The target is the sulfurtransferase-like selenium metabolism protein YedF from Bacillota, possibly just one domain of it. The binder is a nanobody, numbered sequentially along its chain.

Target sequence: MKKVIDARGLSCPQPVVLTKKALEGVEINEVLTIVDNLTALENVSRMVKTLQLESVVDEKEGEYYINIFKDEGLQGKDEKETLEGNTVILIGSNVLGSGDDKLGAALMKSFLYTLTQMEGEIKCAIFMNSGVLLTTAGSELIEHLQVLAEQGTEILSCGTCLDFYNVSNKLAVGTVTNMYTITEKLLHAGRVLSF

Starting nanobody: QVQLQESGGGLVQAGGSLRLSCVASGRISSSYSMVWFRQAPGKERKFVAAIYSGGPDYAESVKGRFTISRDNAKNTVHLQMNSLKPEDTAVYYCHSNHRYKPGFYWGKGTQVTVSS

Predicted complex (target, then binder):
């Protein structure tokens, strides 16, 4: 049975609470939750991921349609995470290291290229501050980051930072995130490498 | 899932104009970034122009000469290229990335050749 939760216009924590309640229904095997802002989308998606359920998100006219499935993806797929496979990289600058910026830019390019040669080592790469200049159009590193994404690395960019640099319209790889998600990723990582 | 198809490339004399189009097979909304890149032979892809609900943005080398626009009813993004120069010669790629769900998409590219 499918249940529809229209959570547009509702403030935190109502979209998550209503969705979780619907998922607890005995005969419910699919929930559609509709939200109208990024915070609600992220919070509902987080709860779904914590419950290890499959979901599909569709965006339509500034609204997000989150389809959540209770009976899918429970076996056969490698959905499990190990502590060894849960490395999170935090990239807080468009250059690697403090010193000469030209050298730091070259080092960052070399570093990200090298990561593409080490498949499966990095679960998530988080970009903050000037680091968001690397995930947006104009960066020489977009194709390296796209290879990482294709290899399964989650690419996340700080939304506030994208706005600050006026590059929100140019995000070319990965998705927008916020400080809550960033903090949770860092706290739950098996290992954090900060640059 | 989105598939992108570019068209409108060709051979043109310096100072001339071309209009590129990128048609998406899926609905493109304000949450998709729509970006034109270009790639000269042997070079890396470089940003040209971007558009979404907040308006257009351009690489410095094309400001005042290129105009990006979006027709949501036809799922199409256009790049009007005026005052073309030989250094504009490249394969032009349409690119899209959704800001809130995973996935990025490239078109197959359309060749623009500007003769001197």
């Amino acid at each position: 049975m499918k249940k529809v939760i229209d959570a547009r216009g509702l403030s935190c924590p109502q979209p998550v609470v209503l969705t979780k309640k619907a998922l607890e229904g005995v005969e419910i095997n699919e929930v559609l939750t509709i939200v109208d802002n990024l915070t609600a989308l992220e919070n509902v998606s987080r709860m779904v991921k914590t419950l290890q359920l499959e979901s599909v998100v569709d965006e339509k006219e500034g609204e997000y349609y989150i389809n959540i499935f209770k009976d899918e993806g429970l076996q056969g797929k490698d959905e499990k995470e190990t502590l060894e496979g849960n490395t999170v990289i935090l990239i807080g600058s468009n250059v690697l290291g403090s010193g000469d910026d030209k050298l730091g830019a070259a080092l960052m390019k070399s570093f990200l290229y090298t990561l593409t040669q080490m498949e499966g080592e990095i679960k998530c790469a988080i970009f903050m501050n000037s680091g968001v200049l690397l995930t947006t159009a104009g960066s020489e590193l977009i194709e390296h980051l796209q290879v990482l994404a294709e290899q399964g690395t989650e690419i996340l960019s700080c939304g506030t930072c994208l706005d600050f640099y006026n590059v929100s319209n140019k995000l070319a790889v990965g998705t927008v995130t916020n400080m809550y998600t960033i903090t949770e990723k860092l706290l739950h990582a098996g290992r954090v490498l900060s640059f | 899932q989105v598939q992108l198809q570019e068209s409108g490339g060709g051979l043109v004399q310096a100072g001339g104009s071309l209009r590129l189009s990128c048609v998406a097979s899926g609905r493109i909304s304000s949450s998709y970034s729509m970006v034109w890149f270009r790639q000269a032979p042997g070079k890396e892809r470089k940003f040209v122009a971007a558009i979404y609900s907040g308006g257009p943005d351009y690489a410095e080398s094309v400001k005042g000469r290129f105009t990006i626009s979006r027709d949501n009813a036809k799922n199409t993004v256009h790049l009007q290229m005026n005052s073309l120069k030989p250094e504009d010669t490249a394969v032009y790629y349409c690119h899209s990335n959704h800001r809130y769900k995973p996935g990025f998409y490239w078109g197959k590219g359309t060749q623009v050749t500007v003769s001197s």

The site centers on the target's loop from S168 to G174 and the strand residues T175 and V176. Beside them lie A137 and a helix carrying E143, Q146 and E150. All structures and binding outcomes here are computed predictions, not measurements. Each step is compared with the working design, the best so far, which begins as the starting nanobody.

## Step 1: Two CDR3 aromatics

What does Y100D/F104Y do, given that the binder's Y100 grazes target T175 and V176 while its F104 rests against Q146 and E150?

Predicted affinity is much lower, and no reliable pose emerges. The added hydroxyl may fit poorly against the helix, but either substitution could be responsible.

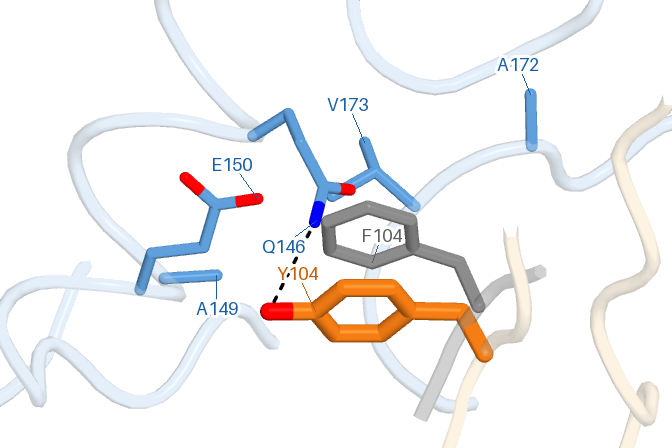
F104Y near target Q146 and E150, with the old side chain gray, the new one orange and target residues blue. The close-ups each come from a single predicted structure, whose polar contacts are dashed; some don't hold up in repeat predictions, and the text doesn't count them.

## Step 2: Positions 102 and 104

What about P102L/F104Y, which changes the same phenylalanine and a proline that only brushes target T175?

The modelled interaction gets far weaker, with no trustworthy placement. Suspicion falls on the recurring F104Y, though losing proline could also loosen CDR3.

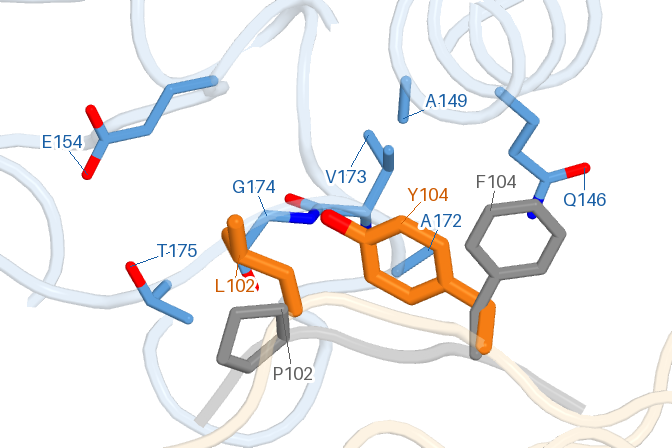
P102L/F104Y near target Q146, V173 and T175.

## Step 3: Rearranging charges

How does A50R/Y52E/D57E/Y100K fare? The binder's A50 skims target N169 and K170, Y52 lies against N169, D57 forms a salt bridge with K170, and Y100 grazes the strand.

It is expected to reduce affinity sharply, and the pose is uncertain. An arginine beside the target's K170 could bring crowding and repulsion, one of several possible causes.

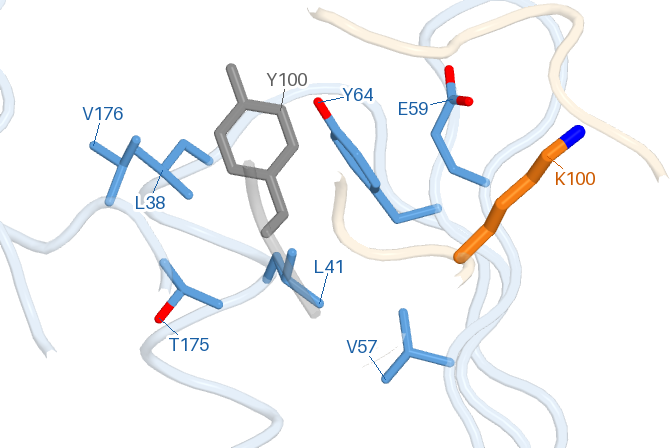
Y100K with target residues including T175 and V176.

## Step 4: Glycines in CDR2

What follows from G54S/G55S, where the binder's G54 has no steady contact and G55 just reaches target N169?

Predicted affinity is much higher, and this becomes the working design. S54 stays clear of the target, while S55 hydrogen-bonds to N169 through its backbone. The binder's R99 gains a hydrogen bond to S168, and its S33 loses one to L171. Serine is less flexible than glycine, so the pair may steady the turn.

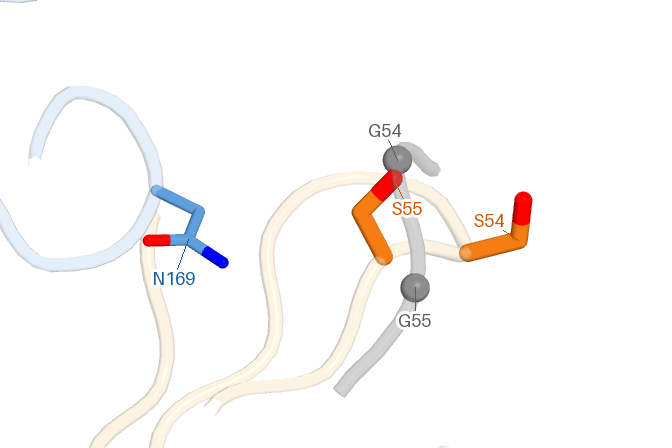
G54S/G55S beside target N169.

## Step 5: Both ends of CDR3

What happens with H95L/K101Y? The binder's H95 hydrogen-bonds to target Q146 and the A172 backbone, also packing against A172, while K101 hardly meets T175.

The modelled interaction gets much weaker. The nanobody shifts, with L95 against Q146 and Y101 against the target's S45 and V57. Leucine cannot make histidine's hydrogen bonds, which probably helped hold the pose.

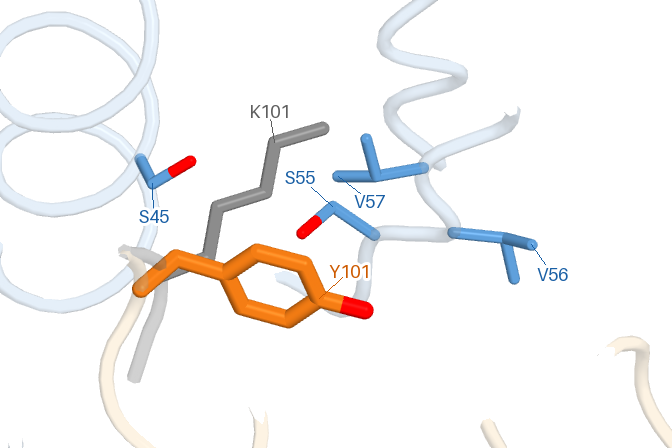
K101Y with target S45 and V57.

## Step 6: Positions 33 and 55

What comes of S33E/S55G? The binder's S33 now lightly touches target S168, N169 and L171, and S55 has its backbone bond to N169.

Predicted affinity falls steeply, leaving no dependable pose. Glutamate may be repelled by the target loop's backbone carbonyls, and restoring glycine may undo some of step 4's benefit.

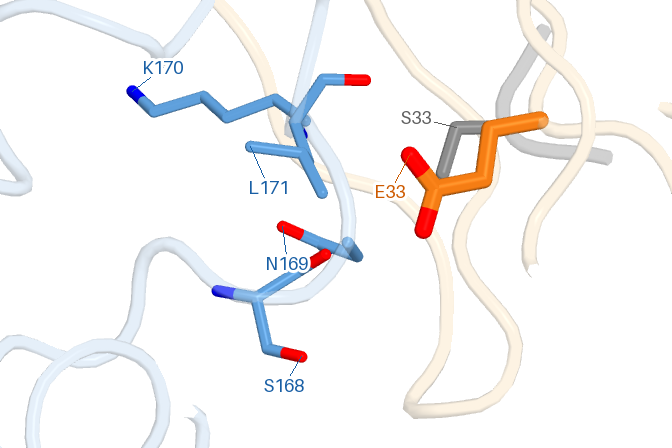
S33E beside target S168 through L171.

## Step 7: Positions 57 and 101

How does D57G/K101Y compare, replacing the binder's salt-bridge partner for target K170 and a lysine at the edge of T175?

The pair is expected to reduce affinity greatly, and the model finds no convincing arrangement. Glycine cannot pair with K170, a plausible cost, although K101Y may contribute.

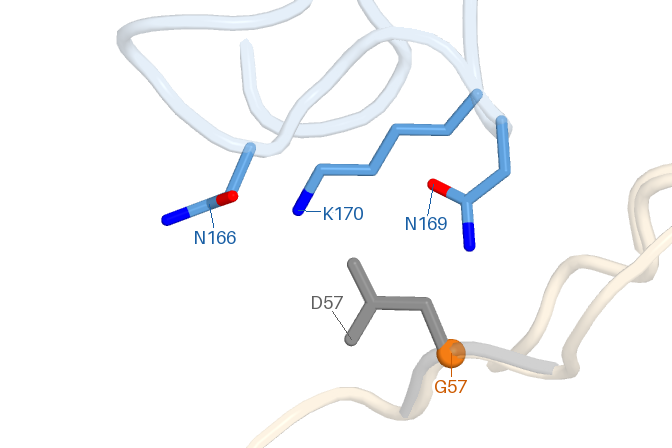
D57G near target N169 and K170.

## Step 8: Small side chains

What is the effect of S33T/P56A, when the binder's S33 skims the target loop and P56 skims N169?

Predicted affinity is far lower. T33 hydrogen-bonds to the L171 backbone and packs against A172, while A56 has no steady contact. The pose moves, and the binder's R45 trades target E143 for E150. Threonine's branching or the loss of proline's rigidity may cost more than the new contacts provide.

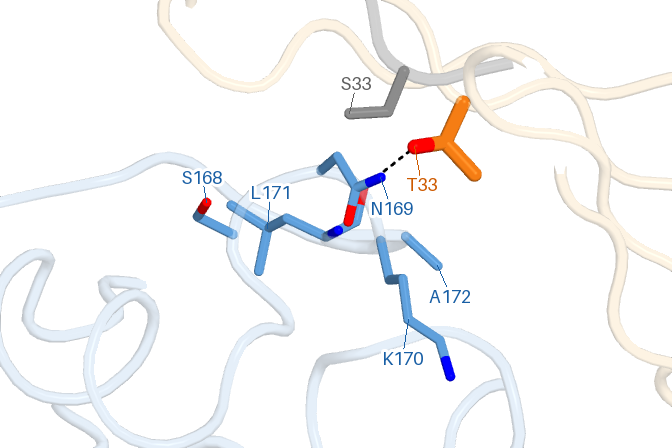
S33T beside target L171 and A172.

## Step 9: Acids in CDR3

What does Y100D/P102E bring, given that both binder residues barely reach target T175, and Y100 also V176?

The modelled interaction weakens greatly, with no reliable pose. Such light contacts do not explain this, though losing proline may alter the loop's shape.

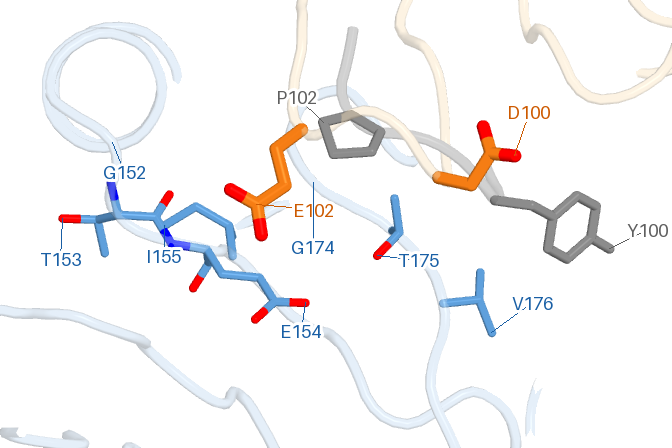
Y100D/P102E near target E154, T175 and V176.

## Step 10: Across three loops

What about S33P/D57T/N97S/K101Y? The binder's S33 and K101 touch lightly, and D57 pairs with target K170. N97 hydrogen-bonds to the L171 and G174 backbones and packs along L171 to V173.

Predicted affinity drops a long way, and placement is uncertain. Serine may be too short to span N97's partners, and threonine lacks D57's charge, but neither effect is isolated.

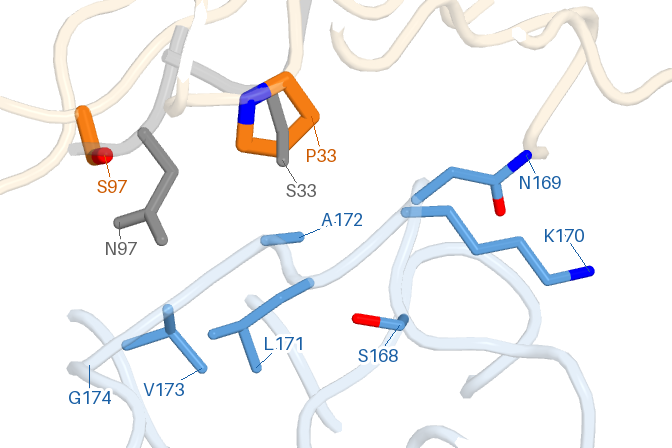
S33P/N97S along target S168 through G174.

## Step 11: Hydrophobic residues in CDR2

How does I51L/D57W fare, with the binder's I51 grazing target N169 and D57 paired with K170?

It is expected to reduce affinity substantially, and no credible pose is found. Tryptophan is bulky and uncharged, so the missing salt bridge is again a likely factor.

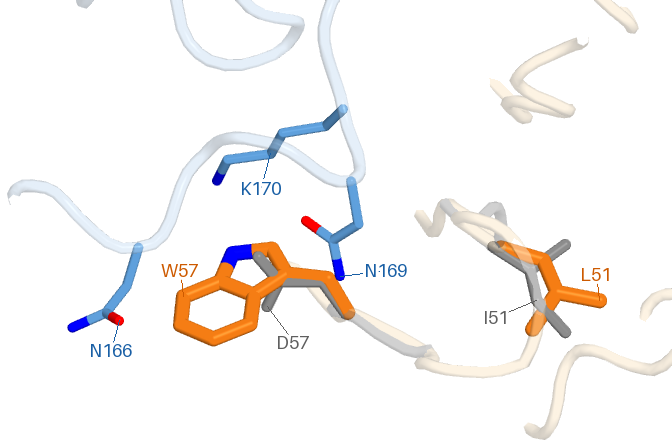
I51L/D57W near target N169 and K170.

## Step 12: Neighbors in CDR2

What happens under P56I/D57E, which replaces the binder's proline near target N169 and lengthens the acid facing K170?

The modelled interaction is much weaker. The pose shifts, I56 makes no steady contact, and E57 lies against A137 instead of pairing with K170. Reach may matter as well as charge, or the turn may need its proline.

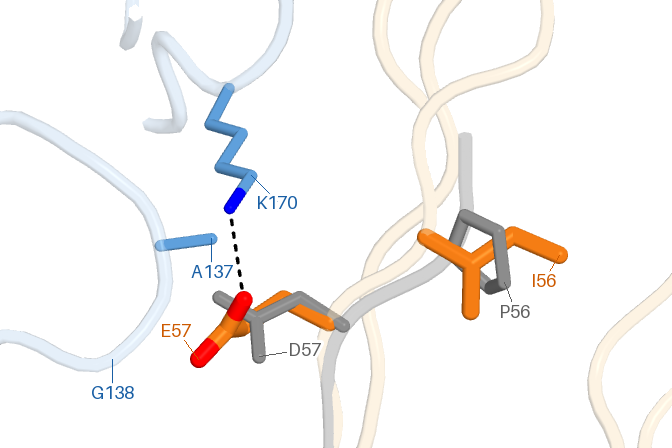
P56I/D57E with target A137, G138 and K170.

## Step 13: Positions 35 and 100

What does V35F/Y100E do, where the binder's V35 packs against target A137 and Y100 grazes T175 and V176?

Predicted affinity is higher, and both substitutions enter the working design. F35 reaches A137, K170, L171 and A172, although the binder's F37 and H95 lose some packing. E100 only brushes T175, so the ring filling space beside the target loop is the likelier source of the gain. An acid at 100 is evidently tolerable here, which cautions against blaming charge alone for Y100D.

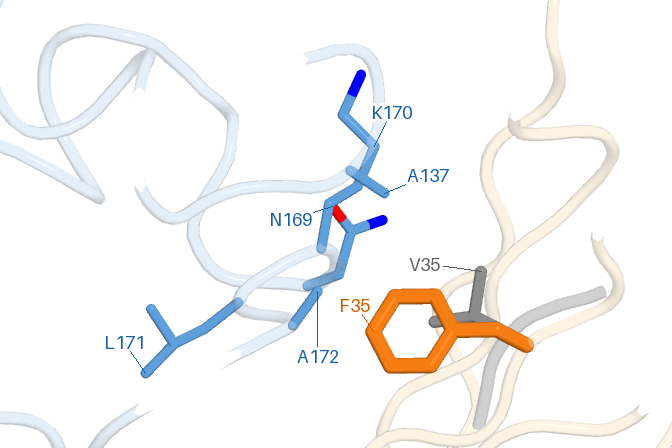
V35F among target A137, K170, L171 and A172.

## Step 14: Residues with light contact or none

What follows from S33H/S53L/H98N/G103A? The binder's S33 skims target N169 and L171, H98 skims G174 and T175, and S53 and G103 have no steady contact.

The set is expected to enhance affinity and is carried forward. H33 hydrogen-bonds to the N169 and L171 backbones and packs along N169 to L171, while the other three add no contacts. The two bonds gained in step 4 are lost in this comparison. Histidine may suit the loop by offering both a flat ring and polar atoms, though its contribution is not isolated.

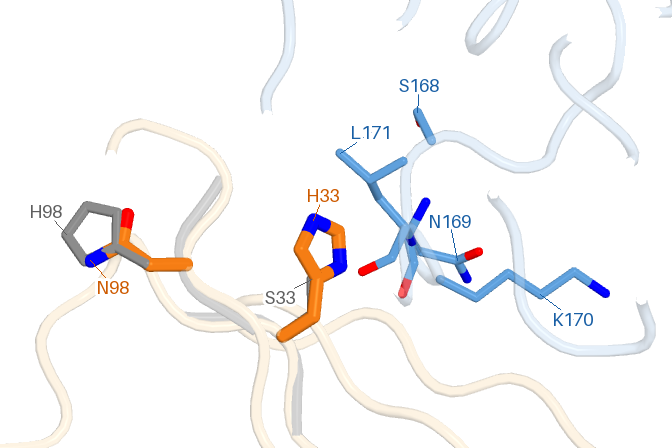
S33H/H98N with target S168 through L171.

## Step 15: Loop and strand contacts

How does F35E/P56H/R99W/E100H compare? The binder's F35 packs against target A137 and the loop, and P56's backbone now bonds to N169. R99 bonds to the S168 and V176 backbones and packs against V176, while E100 brushes T175.

Predicted affinity is far lower, without a dependable pose. Burying a charge in place of F35 is probably costly, and tryptophan may not reproduce arginine's reach to S168.

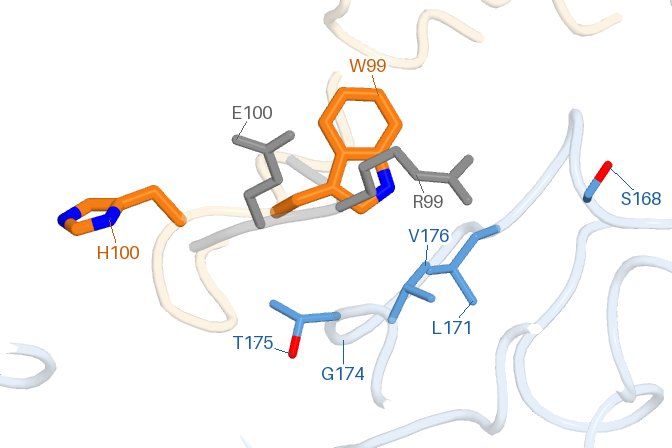
R99W/E100H near target S168, T175 and V176.

## Step 16: Amides and charges

What comes of N97D/K101N, with the binder's N97 bonded to the target's L171 and G174 backbones and K101 barely reaching T175?

The modelled interaction gets far weaker, and the pose is unresolved. Aspartate keeps asparagine's shape but cannot donate side-chain hydrogen bonds, which backbone carbonyls would need. K101N may also play a part.

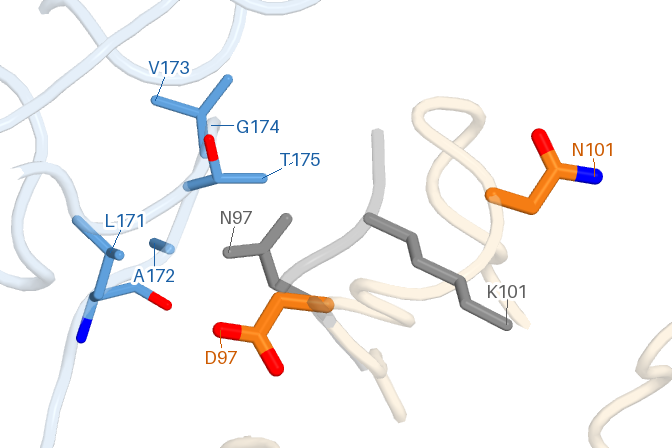
N97D/K101N along target L171 through T175.

## Step 17: CDR2 and position 104

What about Y52R/S55D/D57M/F104Y? The binder's Y52 packs against target N169, S55 now hydrogen-bonds to it, D57 pairs with K170, and F104 rests on Q146 and E150.

These substitutions are expected to reduce affinity markedly, and no reliable placement results. Several established contacts change at once, so the cause cannot be narrowed down.

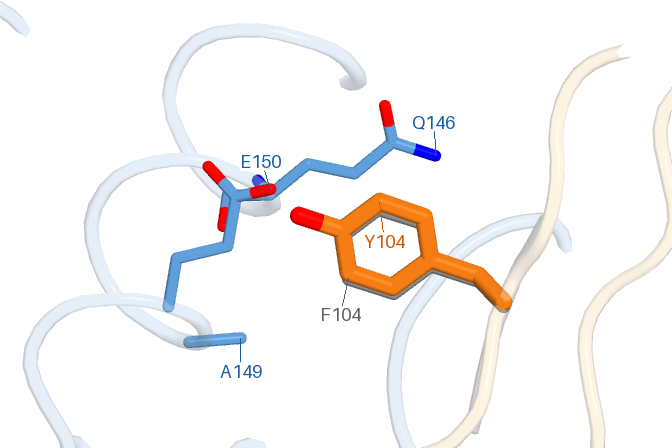
F104Y beside target Q146, A149 and E150.

## The best design and its lessons

The best design comes from step 14 and carries S33H/V35F/S53L/G54S/G55S/H98N/Y100E/G103A. Its predicted affinity is far higher than the starting nanobody's, and its interface is modelled with confidence.

Best sequence: QVQLQESGGGLVQAGGSLRLSCVASGRISSSYHMFWFRQAPGKERKFVAAIYLSSPDYAESVKGRFTISRDNAKNTVHLQMNSLKPEDTAVYYCHSNNREKPAFYWGKGTQVTVSS

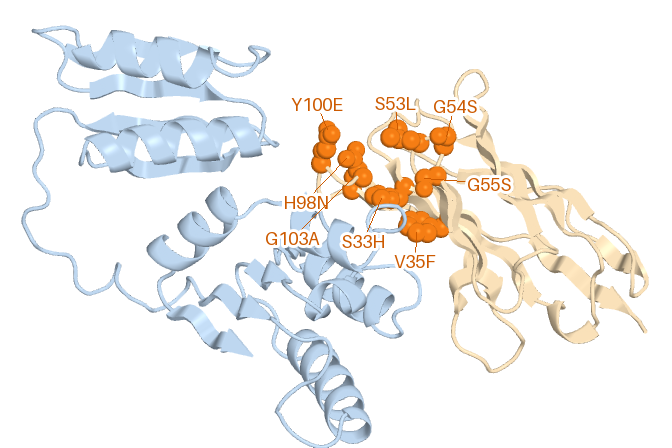
The final complex, with the target pale blue, the binder pale orange and side chains that differ from the start as orange spheres.

What does this target want from a binder? The predictions favor hydrogen bonds to the exposed backbone from S168 to V176, supplied by the binder's H33, H95, N97 and R99. They also favor aromatic packing, with F35 and F47 at target A137, Y52 at N169, and F104 and W106 at Q146. A short acid at binder position 57 meets K170, while framework E44 and R45 pair with K109 and E143. Serines at 54 and 55, followed by proline, appear to suit the CDR2 turn.

The predictions disfavor variants that replace D57, H95 or N97, put an acid at 33 or 35, remove P56, P102 or K101, or place tyrosine at 104. Every step combines substitutions, so these warnings remain inferences. The favored approach is to keep the polar anchors and fill the space beside the target's loop.